The target was Peptidase M15A.

Target sequence: MIQTKNFNPNTDKKLLCTCGHAECDKRSVNQETLDAIQRVRNDYGRPMNITSGGRCSNHPNEVHKSKPGDHQKCFAVDVAYKTTLERNKLMVLAGRHGATRVAFGKSFVHMAWTPTSDKSVPTWEY

Starting minibinder sequence: MFKNVEKFRKENGMEIKELKLTDTKKEKKLTASAILPKGVETSRDITRLLLASVYLLLEDFFEKFPEVTEEKIDILPSYNEKTKTIKVIIKTLN

All structures and outcomes described here were predicted by computation, and none was checked by experiment.

The first mutant put E81→K into the starting design, which served as the template until a better design replaced it. The binder's E81 sat in a loop and rested against target V121. Following the edit, the complex was predicted to be about as stable as before. The lysine only grazed target E125 and formed no salt bridge with it, which suggested that the sign of the charge mattered little here. The template kept E81.

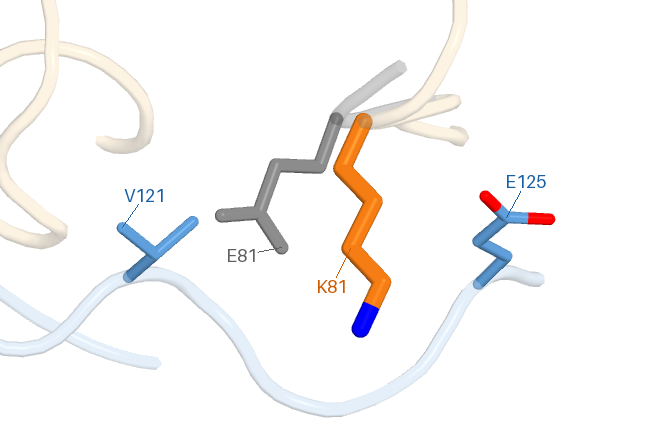
E81→K with target V121 and E125, showing the old side chain in gray, the new one in orange and the target's residues in blue. Dashes in these pictures mark polar contacts in a single prediction; the text goes by what most predictions agree on, which may be fewer bonds.

L21→V shortened a hydrophobic side chain in the binder's first strand, where the leucine had no steady contact with the target. In this mutant, the modelled interaction with the target was favored. The valine made no steady contact either, and elsewhere binder E81 came away from target V121, so the contacts did not explain the gain. Beta-branched residues generally suit strands, and valine may have helped through the binder's own fold. This mutant became the template.

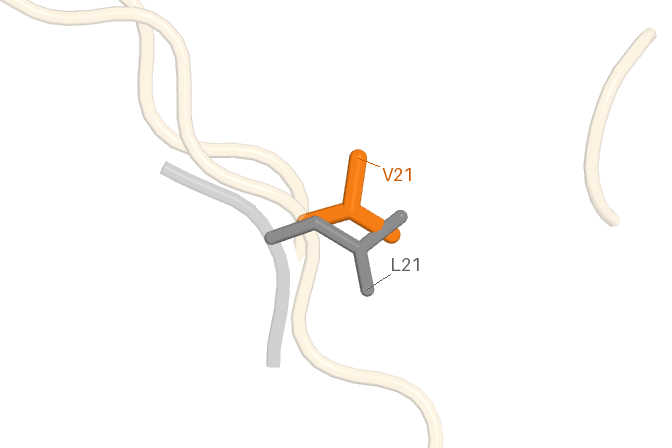
L21→V on the binder, with no target residue close enough to be drawn.

F8→Y added a hydroxyl to an aromatic ring in the binder's first helix. F8 had no lasting contact with the target. The calculations indicated that the edit was roughly neutral toward complex formation. The tyrosine also stayed out of the interface, and its ring presumably served the fold much as the phenylalanine had. The edit was not carried forward.

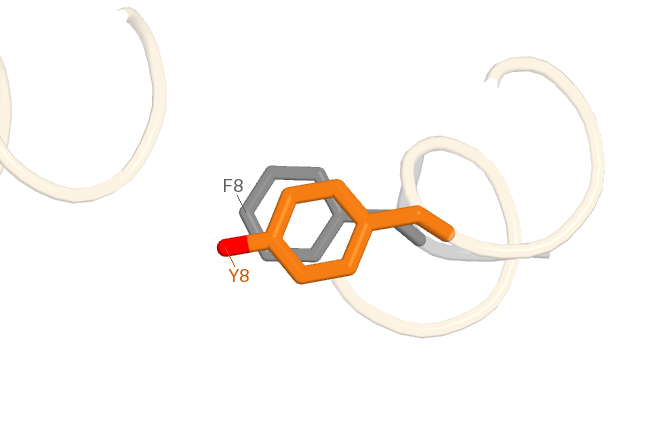
F8→Y on the binder, too far from the target for any of its residues to appear.

Y55→E exchanged a bulky aromatic residue for an acidic one in the binder's second helix, where the tyrosine had made no steady target contact. With this edit made, recognition of the target was predicted to improve. The glutamate lay against target V92 and formed a salt bridge with target R96, both helical residues. An acid was a natural match for that arginine, but the benefit may have come simply from removing a poorly placed tyrosine, and this mutant alone could not separate the two effects. E55 joined V21 in the template.

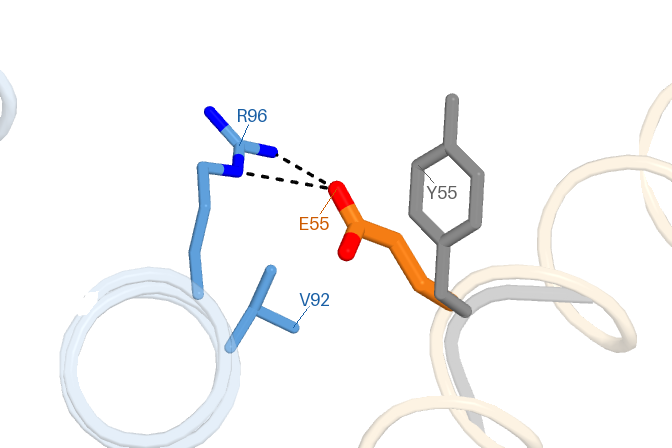
Y55→E with target V92 and R96.

L51→F, one turn earlier on the same binder helix, enlarged a hydrophobic residue that in the template touched target G95 and V102. On evaluation, this mutant was predicted to bind more strongly than the template. The phenylalanine kept those neighbors and also reached target M91 and F104. Elsewhere, binder S43 gained a hydrogen bond to the backbone of target D118 and lost contact with target P122. A glycine leaves room on a helix surface, and the ring probably filled the nonpolar hollow beside target G95 more completely than leucine had. F51 was added to the template.

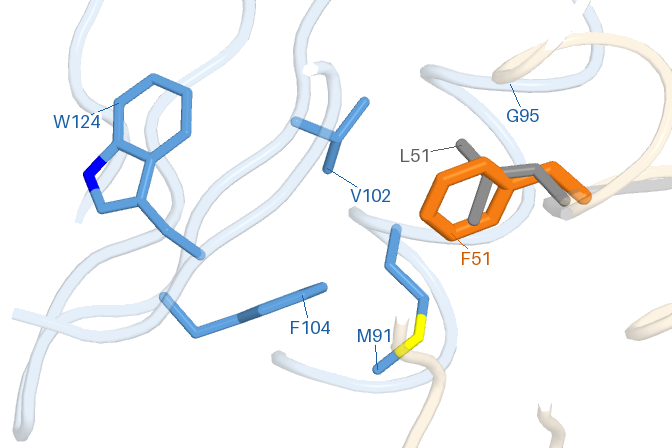
L51→F among target M91, G95, V102, F104 and W124.

E41→S placed a small, uncharged residue in a binder loop, where the glutamate had lain along target K119 and formed a salt bridge with it. The edit left the binder neither more nor less potent in predicted binding. The serine hardly reached K119, while the neighboring binder residue T42 came into contact with that lysine. Either the salt bridge was worth little, as is common for charge pairs exposed to water, or T42 made up for it. The template was unchanged.

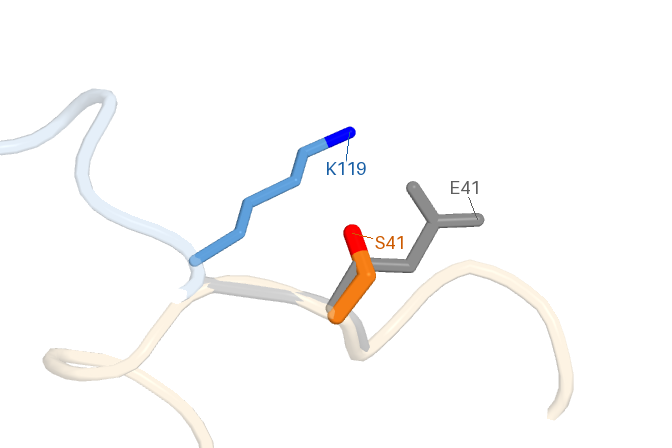
E41→S beside target K119.

S43→Y introduced a large aromatic side chain into the binder's second helix. The serine had nestled against target T100 and D118, hydrogen bonding to the side chain and backbone of D118 and to the backbone of target S120. Following the edit, the modelled complex was less stable. The tyrosine spread over target T100, R101 and the loop from D118 to P122, and it hydrogen bonded to S120, but the bonds to D118 were gone. Further along the helix, binder L50 lost target T123 and binder F51 lost target F104. The ring was probably too large for this polar niche and disturbed the seating of the helix, despite touching more of the target itself. S43 was retained.

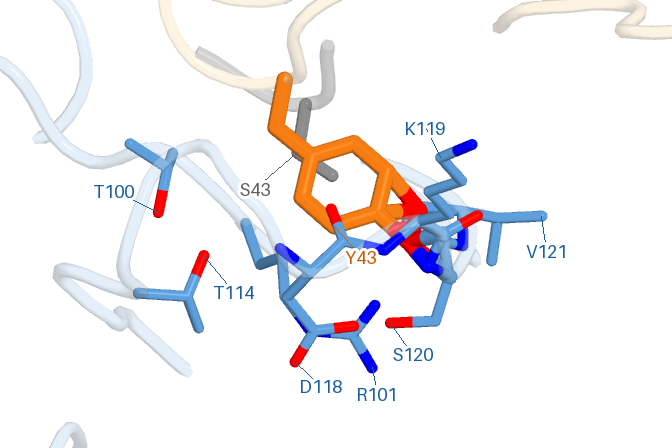
S43→Y with target T100, R101, T114 and D118 through V121.

E41→D shortened the binder's acidic loop residue that touched and paired with target K119. In this mutant, the computed interaction with the target was essentially unaffected. The aspartate preserved both the contact and the salt bridge, and binder T42 also met K119. The flexible lysine could apparently accommodate either length of acid, with no advantage to the shorter one. The template kept E41.

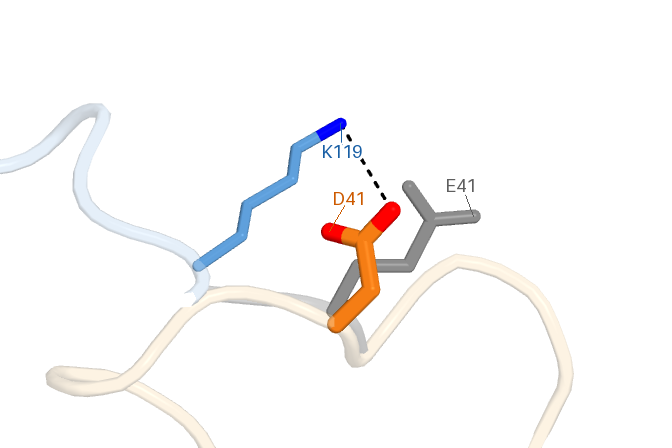
E41→D beside target K119.

F51→S put a small polar residue in the binder's second helix, in place of the ring that lay among target M91, G95, V102 and F104. The calculations indicated that the edit disfavored complex formation. The serine touched only G95. Binder L50 shifted from target T123 to W124, and binder S43 lost a hydrogen bond to the backbone of target D118. A salt bridge from binder E70 to target K89 and a backbone hydrogen bond from binder I75 to target N88 appeared, but did not make up the difference. Together with the leucine comparison, this suggested that the site rewarded a side chain able to cover its nonpolar surface. F51 stayed in the template.

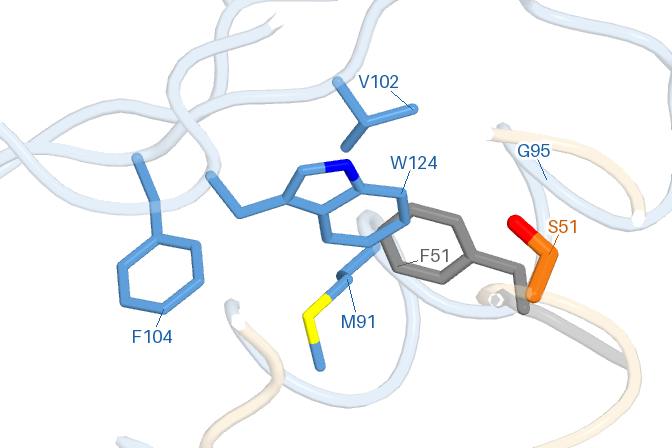
F51→S among target M91, G95, V102, F104 and W124.

E70→T removed a charge from a binder loop, where the glutamate had leaned on target L85. With this edit made, recognition of the target was expected to continue much as before. The threonine only brushed target L85 and N88, while the backbone of binder I75 gained a hydrogen bond to N88. The glutamate's contact with L85 seemed to be minor or easily offset. The edit was not adopted.

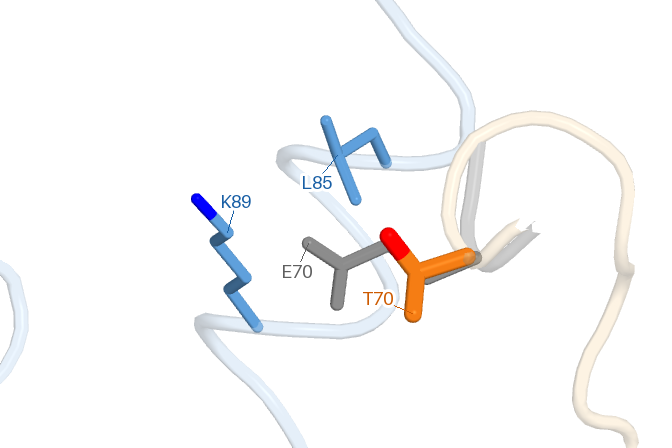
E70→T with target L85 and K89.

E41→N substituted a neutral amide for the binder glutamate that formed the salt bridge with target K119. On evaluation, this mutant was predicted to bind about as strongly as the template. The asparagine made only glancing contact with K119, and this time no new contact appeared elsewhere. That made compensation by binder T42 a less likely explanation for the serine result, and pointed to a dispensable salt bridge. E41 remained in place.

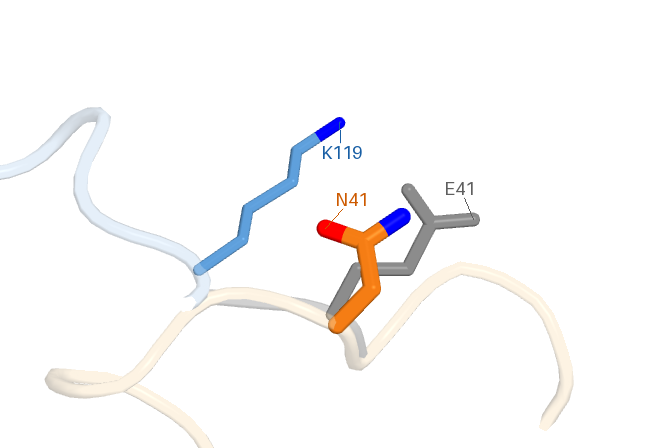
E41→N beside target K119.

I73→V trimmed a side chain in the binder's third strand, at a residue whose backbone hydrogen bonded to target N88. The edit made no appreciable difference to the binder's predicted potency in binding the target. The valine kept the same hydrogen bond. Because the bond came from the main chain, another beta-branched residue could probably present it equally well. The template kept I73.

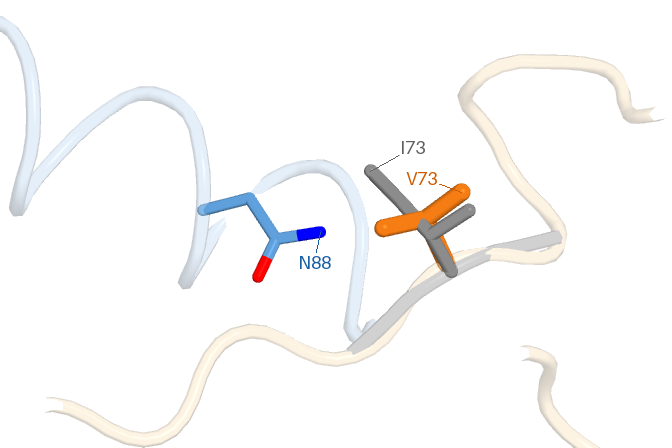
I73→V beside target N88.

E70→Y brought an aromatic ring to the binder loop position where glutamate touched target L85. Following the edit, the computed stability of the complex was about the same. The tyrosine lay against both L85 and N88 of the target. The added contact brought no evident benefit, perhaps because the ring remained partly exposed at the rim of the interface. The edit was left out of the template.

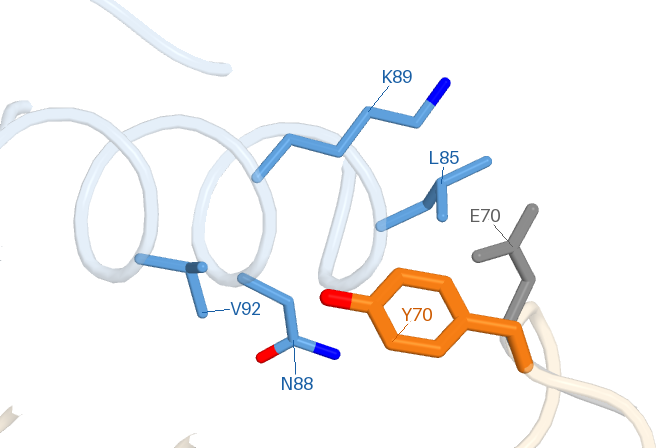
E70→Y with target L85, N88, K89 and V92.

L58→V shortened a residue in the binder's second helix that had only just reached target V92. In this mutant, interaction with the target was predicted to be largely unaffected. The valine had no steady target contact, and the leucine's faint one had presumably contributed too little to be missed. L58 was retained.

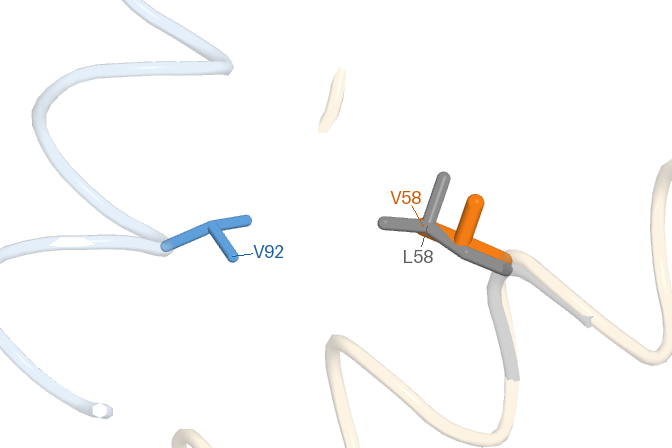
L58→V near target V92.

E55→S removed the acidic side chain in the binder's second helix that rested on target V92 and paired with target R96. The calculations indicated that the edit was about neutral toward complex formation. The serine scarcely touched V92 and could not form the salt bridge. Since glutamate had outperformed tyrosine and serine roughly matched glutamate, the earlier gain probably owed more to losing the tyrosine than to pairing with R96. The template kept E55.

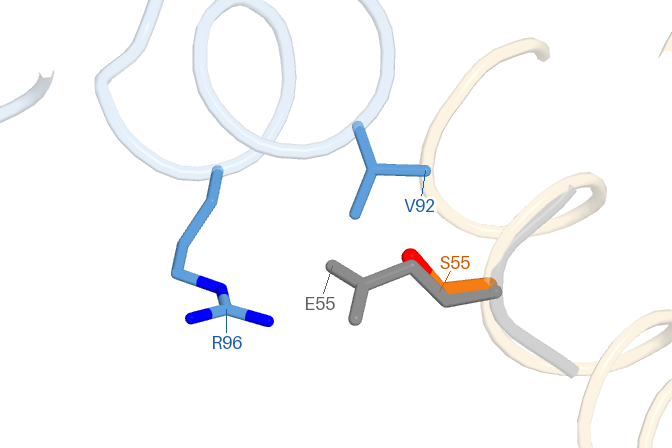
E55→S with target V92 and R96.

T47→M put a longer, nonpolar side chain in the binder's second helix, where the threonine had touched target T100 and hydrogen bonded to its backbone. With this edit made, modelled recognition of the target remained about level. The methionine gave up that bond but contacted target T100, V102 and P122. Elsewhere, binder T42 met target K119, and the backbone of binder I75 bonded to target N88. Against this, binder S43 lost a hydrogen bond to target D118, and binder L50 and F51 parted from target T123 and F104, respectively. The gains and losses plausibly cancelled, and T47 stayed.

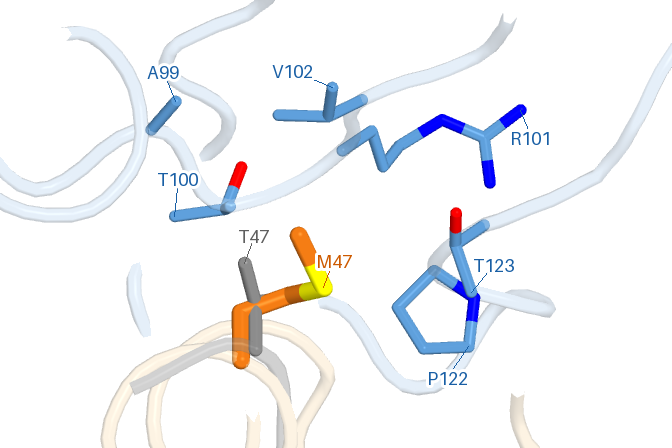
T47→M with target A99, T100, R101, V102, P122 and T123.

E70→P constrained the backbone of the binder loop where glutamate rested on target L85. On evaluation, this mutant was expected to bind about as tightly as the template. The proline only skimmed target L85 and N88. With threonine, tyrosine and proline all comparable to glutamate, the position appeared to demand no particular charge, size or flexibility. The edit was not carried forward.

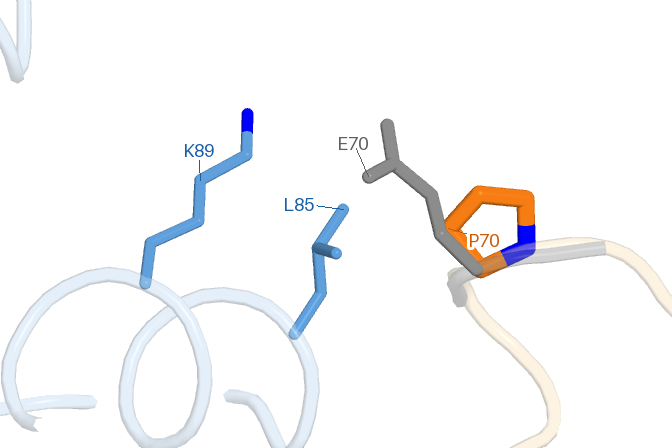
E70→P with target L85 and K89.

The best design overall carried L21→V, Y55→E and L51→F. It was predicted to be a far better binder than the starting design, and its interface was modelled with confidence.

Final minibinder sequence: MFKNVEKFRKENGMEIKELKVTDTKKEKKLTASAILPKGVETSRDITRLLFASVELLLEDFFEKFPEVTEEKIDILPSYNEKTKTIKVIIKTLN

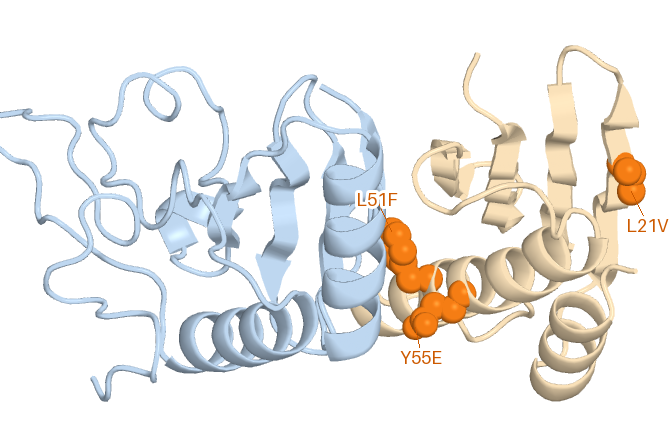
The whole final complex, with the target in pale blue, the binder in pale orange and the side chains that differ from the start as orange spheres.

Against this target, the predictions favored a large hydrophobic residue and a small polar one, two turns apart on the binder's second helix. At binder position 51, phenylalanine covered target M91, G95, V102 and F104 and did better than either leucine or serine. At binder position 43, serine fitted beside target T100 and hydrogen bonded to the target loop at D118 and S120. Between them, position 47 accepted either a hydrogen-bonding threonine or a nonpolar methionine. The predictions also favored a non-aromatic polar residue at binder position 55, with no clear need for a charge, and valine at position 21, away from the interface.

The binder's third strand supplied much of the remaining modelled interface. The backbones of its I73 and I75 bonded to target N88 and R87, respectively, its D74 formed a salt bridge with target R87, and its P77 lay against target M91 and F104. Binder I46 and Y79 both met target P122. Of these binder residues only I73 was varied, so the case for preserving them rested on contacts alone.

Edits at binder positions 8, 41, 58, 70 and 81 made little predicted difference, and the salt bridges to target K119 and R96 each appeared optional. What the predictions argued against was a bulky ring at binder position 43, a small polar residue at 51 and tyrosine at 55.